Student: The target is the chi subunit of bacterial DNA polymerase III: MSDITFYVLPTASQHERYVFTCKLIEKAYRTGVFCYVLTDDNAQSQRIDDLLWTFRAGSFIPHQIYVGEAPAIPQVLIGTLPPPKDWQNTVLNLSSNCTTANRVLEILDNSEATKATGRQRYRQYKDAGHELTTHKM

The starting design is this minibinder: QRREKFREAIAEAYELFREFEDFIEEEEDSGESDSEDEHEFEFLKREWRKFWKAAQNDRNFEDAFEILEEIFEEVIKFFRRR

A model of the two together, with the target as the first chain:
Amino acid sequence: MSDITFYVLPTASQHERYVFTCKLIEKAYRTGVFCYVLTDDNAQSQRIDDLLWTFRAGSFIPHQIYVGEAPAIPQVLIGTLPPPKDWQNTVLNLSSNCTTANRVLEILDNSEATKATGRQRYRQYKDAGHELTTHKM
Amino acid sequence: QRREKFREAIAEAYELFREFEDFIEEEEDSGESDSEDEHEFEFLKREWRKFWKAAQNDRNFEDAFEILEEIFEEVIKFFRRR
């Protein structure tokens, strides 16, 4: 059973969706938690990787793209593969697919495509018996 | 053994950078940031990014340690000017 939190943004801007994602990563990082960011493809992974360096001047969050070999050094990971064992506490899900973790953070923008796939995942999580919370931003 | 000491140094670096990040956030909130502080932040971020690239390559720990020591020295200098 996972705790699933949906953040529903009022903007259809993908950039603003990704900036919000970086802010959540930073919030977790400041409490000592290194998130896994689950993406659909390498281009999406690269955009988050670059944005984490630039979204705030004071951001020094250690991170890298995960390609199947878990690093020894604690850090944020970004990738299309399932999170490795030590990264299953908090997963930020930008992908089209459901995932499992102790906590799953679903970040949705107001675009029709994102909302449509998000509704499908919401129902899938609910049917599987997960605990759901929604924050309209 | 060597990797263990490196991981301990990384943990110390994380704590130092959290203090530095807190300071930057407080400066941004108060509007006291100046152009010399901004240049120092960008320099430290560039060095941290280089260190981070080197650290992910386990075969080159010595280069990563050297960069990390330079970063520590620059952060300490920054706070001593305060």

How does it sit?

Tutor: Every structure and outcome here is a model's prediction, untested by experiment. The binder lays its first two helices against a site made mostly of loops. Its Phe17, Phe20, Glu21, Leu44, Lys45 and Trp48 surround the target's Phe60. Its Tyr14 and Trp52 meet the target around Pro62, while its Asp22 and Glu25 form salt bridges with the target's Arg30.

Student: Take the binder mutant Asp22→Gln + Phe41→Trp. Asp22 pairs with the target's Arg30, and Phe41 grazes its Phe60.

Tutor: Predicted affinity falls, and the model finds no reliable placement for the binder. Losing the charge pair or adding a larger ring could be responsible; this mutant cannot separate them.

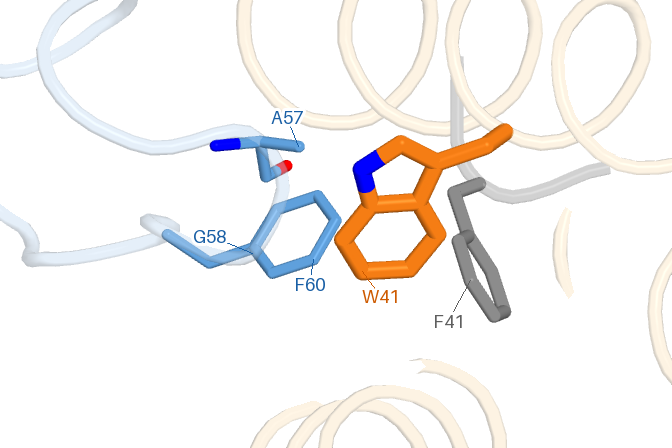
Phe41→Trp near the target's Ala57, Gly58 and Phe60, with the old side chain gray, the new one orange and target residues blue. Each close-up shows one of several predicted models, with close polar atoms joined by dashes; only those that persist from model to model count as bonds in the text.

Student: What about Trp52→Leu in helix 2? The tryptophan packs against the target's Pro62, Ile73 and Gln75, and hydrogen-bonds to Gln75 and the His63 backbone.

Tutor: That is predicted to boost binding greatly, and it becomes the parent sequence. Leucine rests on the target's Trp53 and Pro62 and makes neither hydrogen bond. A compact nonpolar side chain probably fits this surface more comfortably than a broad ring.

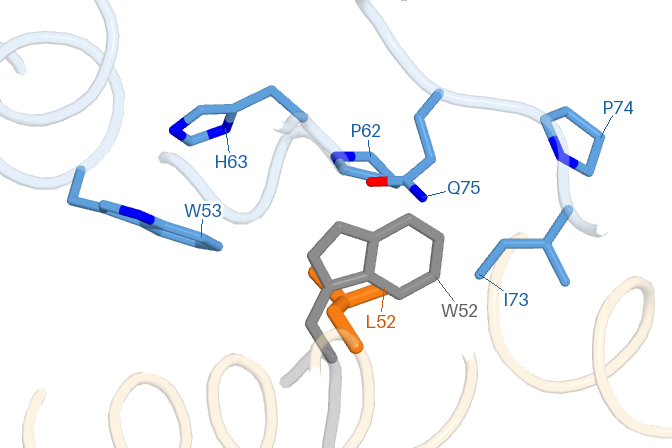
Trp52→Leu among the target's Trp53, Pro62, His63, Ile73 and Gln75.

Student: Leu44 lies against the target's Phe60. What does Leu44→Tyr do?

Tutor: Predicted affinity falls steeply, so leucine stays. Tyrosine still meets Phe60, while the binder's Arg18 loses its packing against the target's Tyr29. The larger side chain may be crowded here, or its hydroxyl may lack a partner.

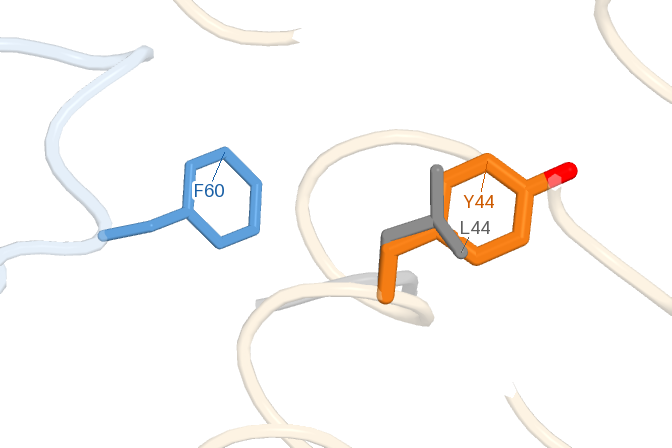
Leu44→Tyr beside the target's Phe60.

Student: And Ala55→Ile? The alanine only brushes the target's Ala72 and Ile73.

Tutor: By the model, that mutant is much less likely to bind. Isoleucine does pack against Ile73, but its branched bulk may hold the helix away from that loop. Adding a contact does not guarantee a better fit.

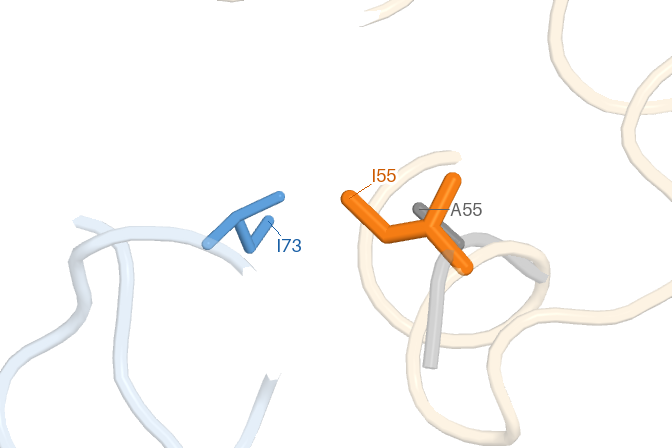
Ala55→Ile next to the target's Ile73.

Student: In helix 1, Phe17 presses on the target's Phe60. How does Phe17→Ala fare?

Tutor: It is predicted to boost binding, so the parent sequence now carries Ala17 and Leu52. Alanine hardly reaches Phe60, but the binder's Gln56 gains packing against the target's Ile73. With so many side chains around Phe60, removing a ring may let the others settle.

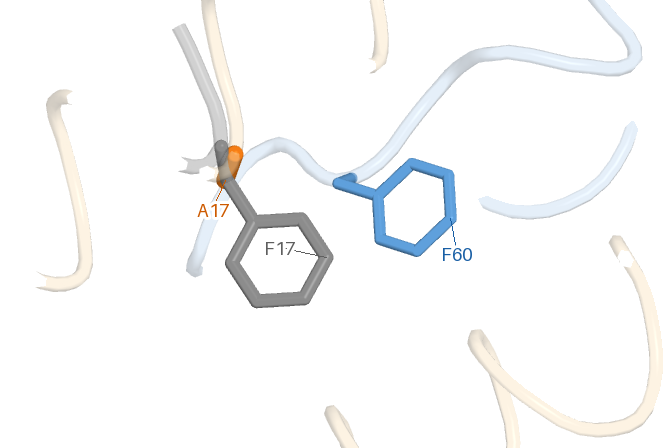
Phe17→Ala near the target's Phe60.

Student: The binder's Val75, in helix 3, has no lasting contact with the target. What happens with Val75→Phe?

Tutor: Predicted affinity holds about level, and valine is kept. Phenylalanine makes no lasting contact either. The binder's Arg18 loses a hydrogen bond to the target's Arg30 backbone, apparently at little cost.

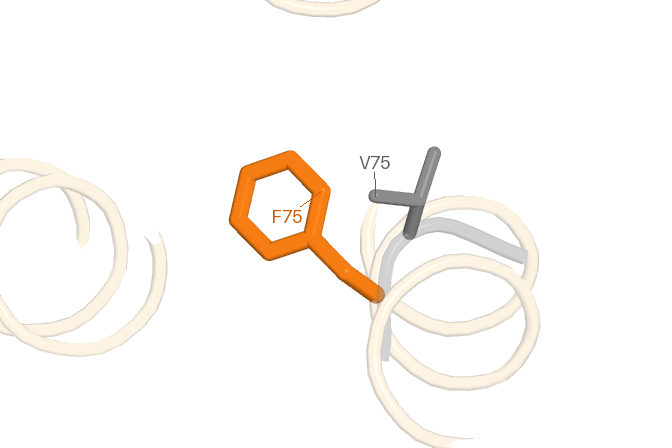
Val75→Phe, with no target residue near enough to draw.

Student: Suppose it is paired, as Ile24→Met + Val75→Phe. Ile24 rests on the target's Ala57 and Gly58.

Tutor: The pair is predicted to diminish binding. Methionine touches the same residues, and the binder's Glu21 even gains a hydrogen bond to the target's Ile61 backbone. Since Val75→Phe alone changes little, methionine is the likelier cause, perhaps because it is more flexible than isoleucine.

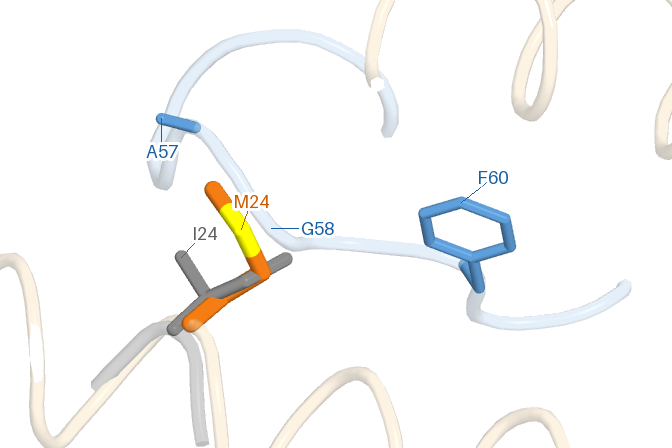
Ile24→Met by the target's Ala57, Gly58 and Phe60.

Student: Consider Glu21→Asp + Leu44→Tyr. Glu21 packs against the target's Tyr29 and Phe60, hydrogen-bonding to the former and to the backbone of the latter. Leu44 also touches Phe60.

Tutor: Predicted affinity drops sharply, and no dependable binding arrangement emerges. Aspartate may be too short to make those bonds, but Tyr44 was already costly in an earlier parent sequence, so the blame cannot be assigned.

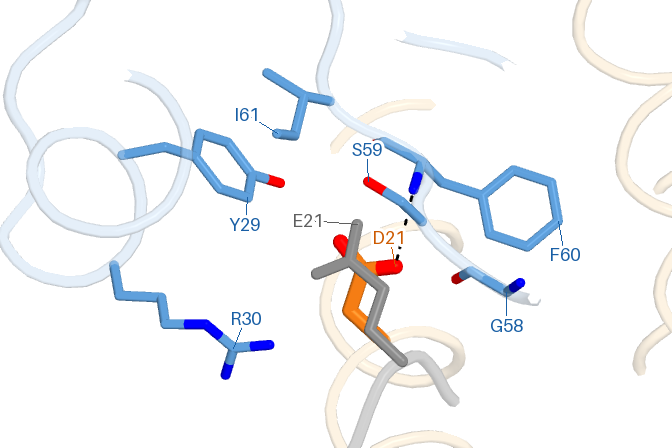
Glu21→Asp near the target's Tyr29, Arg30, Phe60 and Ile61.

Student: How about Leu52→Arg + Ala55→Ser? In the parent sequence, Leu52 packs against the target's Pro62, and Ala55 against its Ile73.

Tutor: This mutant is far less likely to bind, according to the model, which cannot place it with confidence. Both replacements put polar groups against nonpolar partners. Burying arginine's charge could be especially expensive, though its effect is not isolated.

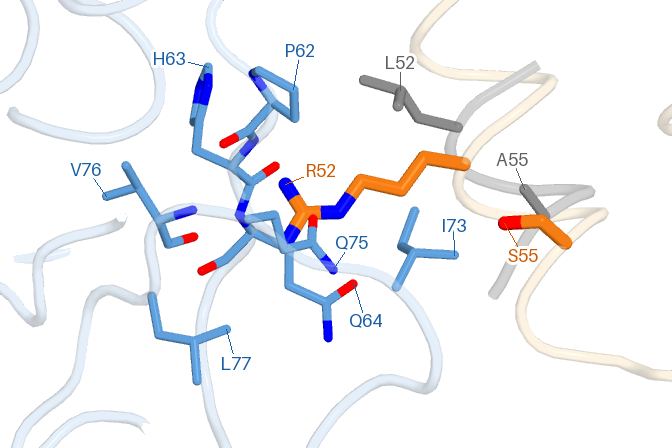
Leu52→Arg + Ala55→Ser laid onto the parent sequence's pose, near the target's Pro62, His63, Ile73 and Gln75.

Student: What of Phe41→Ala, where the ring just skims the target's Phe60?

Tutor: Predicted binding is essentially unchanged, and the parent sequence stands. Alanine lightly touches the target's Ala57 and Phe60. The binder's Arg18 loses contact with the target's Arg30, and its Glu25 comes near the like-charged target Glu26, with little net effect. The ring seems dispensable.

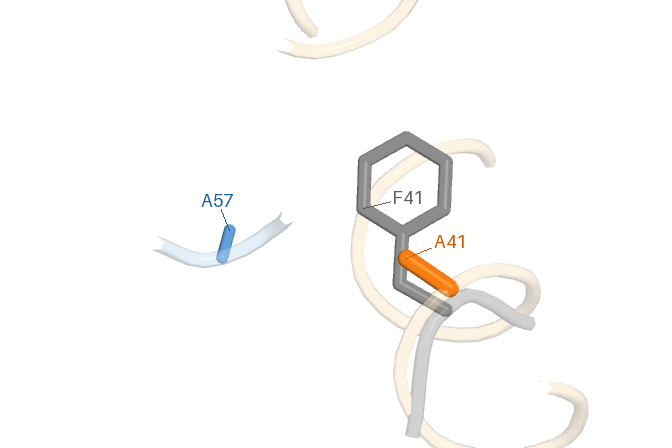
Phe41→Ala near the target's Ala57.

Student: Tyr14 packs against the target's Phe34, Pro62 and Pro74, and hydrogen-bonds to the Pro74 backbone. What does Tyr14→Met give?

Tutor: A large fall in predicted affinity. Methionine keeps only Pro62, and the binder's Glu21 and Gln56 lose contacts too. Tyrosine probably suits this spot because its ring spans several nonpolar residues while its hydroxyl reaches the backbone.

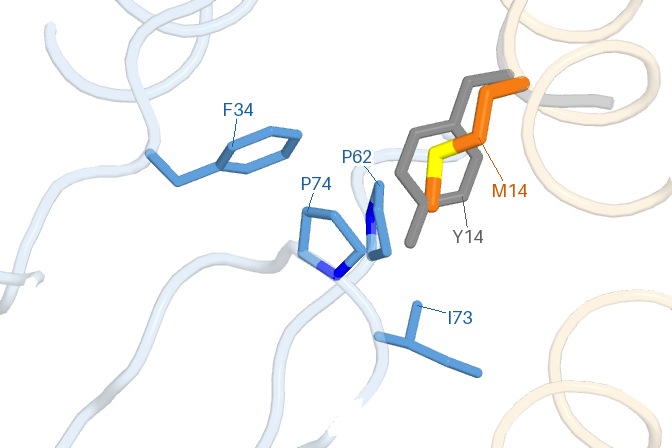
Tyr14→Met among the target's Phe34, Pro62, Ile73 and Pro74.

Student: And Glu28→Lys + Ala55→Ser? Glu28 now only grazes the target's Ala57 and Gly58, while Ala55 sits on its Ile73.

Tutor: Together they are predicted to diminish binding. Lysine packs against Ala57, and serine stays on Ile73. The binder's Glu25 gains hydrogen bonds to the target backbone, but its Glu21 lets go of the target's Tyr29. Positive charge near an arginine-bearing loop, or a hydroxyl against isoleucine, could each explain the loss.

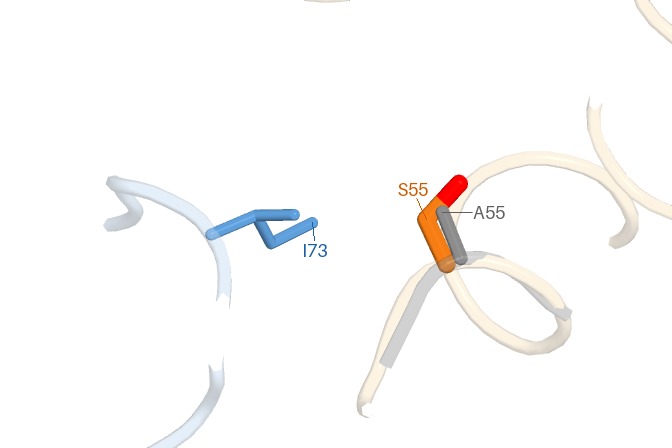
Ala55→Ser beside the target's Ile73.

Student: What about Leu52→His, replacing the leucine on the target's Pro62?

Tutor: The model rates it much less likely to bind. Histidine packs against the target's Trp53, Pro62 and Gln75 and restores the hydrogen bonds to His63 and Gln75, while the binder's Ala55 loses the target's Ile73. Both histidine and tryptophan make those bonds and trail leucine, suggesting that nonpolar fit matters more here.

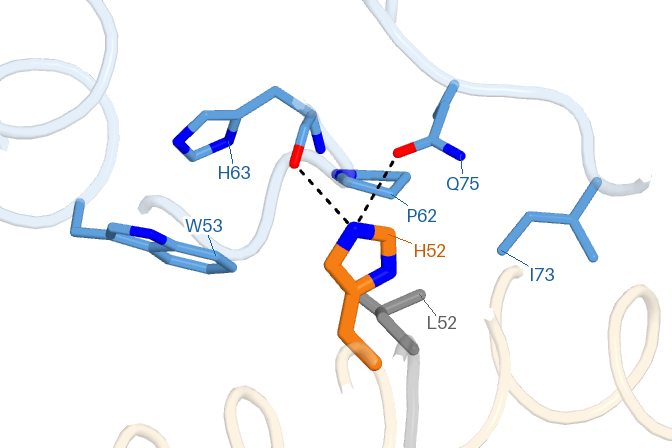
Leu52→His among the target's Trp53, Pro62, His63, Ile73 and Gln75.

Student: Trp48 lies against the target's Trp53 and Phe60 and hydrogen-bonds to the Phe60 backbone. How does Trp48→Glu do?

Tutor: Predicted affinity plunges, and the binder has no well-defined position. Glutamate likely fails to replace the broad aromatic surface, and it cannot donate a hydrogen bond as tryptophan's ring NH does.

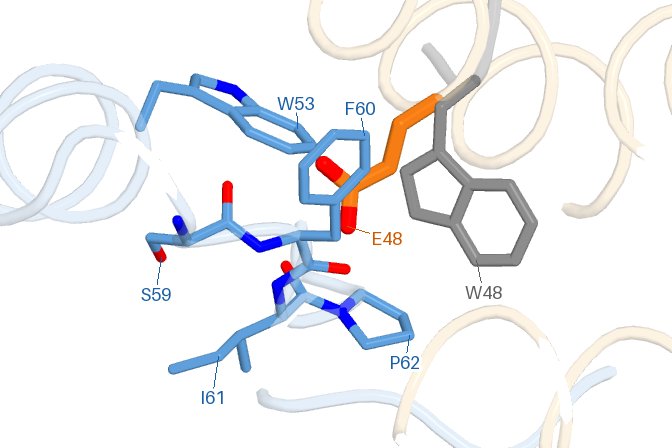
Trp48→Glu laid onto the parent sequence's pose, near the target's Trp53, Phe60 and Pro62.

Student: What happens with Leu44→Phe, at the leucine touching the target's Phe60?

Tutor: The model sees about the same likelihood of binding, so leucine remains. Phenylalanine also packs against Phe60. Tyrosine's trouble may therefore be its hydroxyl, although that single replacement was made with the binder's Phe17 still present, so crowding remains possible.

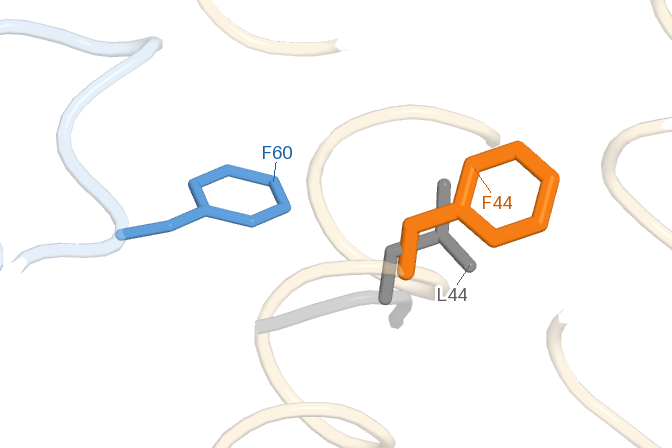
Leu44→Phe against the target's Phe60.

Student: And Trp48→Tyr, at the residue that spans the target's Trp53 and Phe60?

Tutor: That is predicted to diminish binding severely, leaving no trustworthy pose. Being aromatic seems insufficient. Tyrosine is narrower and holds its hydrogen-bond donor elsewhere, so it probably cannot match tryptophan's packing and backbone bond together.

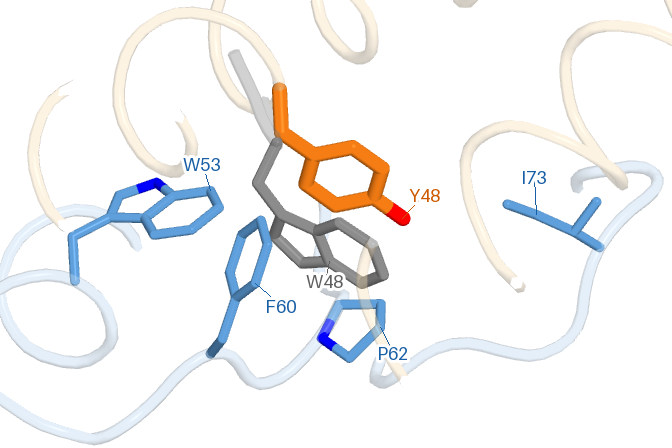
Trp48→Tyr near the target's Trp53, Phe60, Pro62 and Ile73.

Student: What does Glu21→His do, given that the glutamate hydrogen-bonds to the target's Tyr29 and Phe60 backbone?

Tutor: It makes binding far less likely in the model, and the binder's placement becomes uncertain. A stiff, mostly neutral ring probably cannot reproduce the reach and bonding geometry of glutamate's carboxylate.

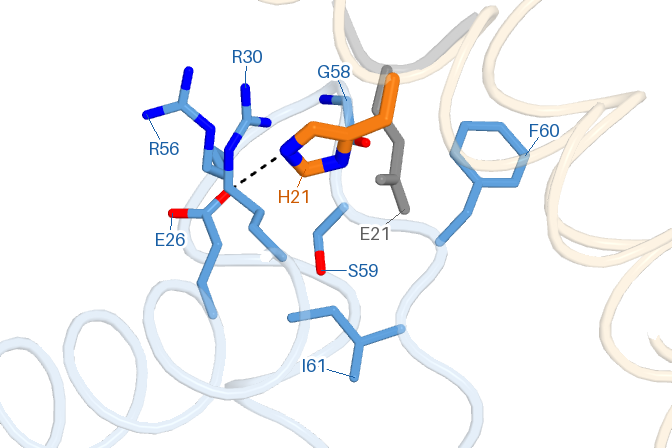
Glu21→His near the target's Arg30, Gly58, Phe60 and Ile61.

Student: How about Glu19→Gln + Ser33→Ile? Glu19 is in helix 1, Ser33 is in a loop, and neither steadily touches the target.

Tutor: Predicted affinity rises, and both replacements join the parent sequence. Neither new residue makes a lasting target contact. The binder's Glu21 gains a hydrogen bond to the target's Ile61 backbone, and its Arg18 leaves the target's Arg30. Those changes also occur in mutants that do not improve, so the contacts leave the gain unexplained, and neither replacement can take the credit alone.

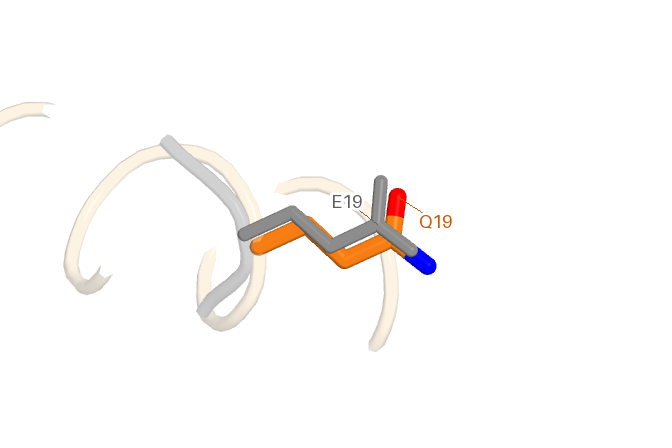
Glu19→Gln, with no target residue close enough to show.

Student: Which design comes out best overall?

Tutor: The one carrying Phe17→Ala + Glu19→Gln + Ser33→Ile + Trp52→Leu: QRREKFREAIAEAYELARQFEDFIEEEEDSGEIDSEDEHEFEFLKREWRKFLKAAQNDRNFEDAFEILEEIFEEVIKFFRRR

Its interface is confidently modelled, and it is predicted to bind far better than the starting design.

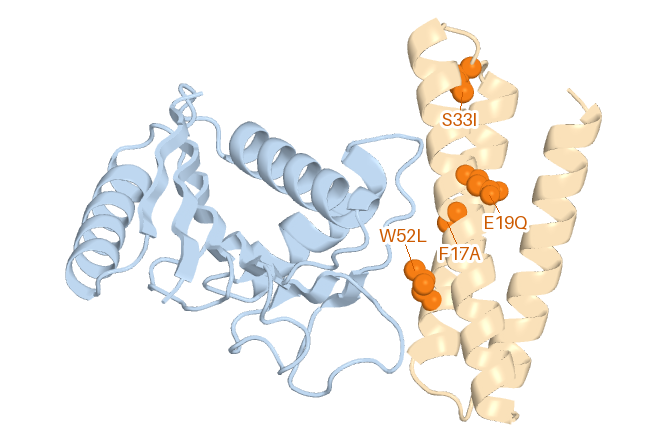
The final complex, with the target pale blue, the binder pale orange and side chains that differ from the start as orange spheres.

Student: So what does this target want from a binder?

Tutor: The predictions favor binder residues that combine packing with a hydrogen bond to the target's backbone: Tyr14 against the target's Phe34, Pro62 and Pro74, Trp48 against its Trp53 and Phe60, and Glu21 between its Tyr29 and Phe60. The binder's Lys45 also bonds to backbone, and its Asp22 and Glu25 pair with the target's Arg30, though none of these three is varied alone.

Around those anchors, the predictions favor modest nonpolar side chains on the binder: Leu52 on the target's Pro62, Ala55 by its Ile73, Ile24 on its Gly58, and Ala17 and leucine or phenylalanine at 44 near its Phe60. Binder positions 41 and 75 look more forgiving. The things to avoid are replacing the anchors, even with similar residues, bulk at 17 or 55, tyrosine at 44, and large rings or polar side chains at 52.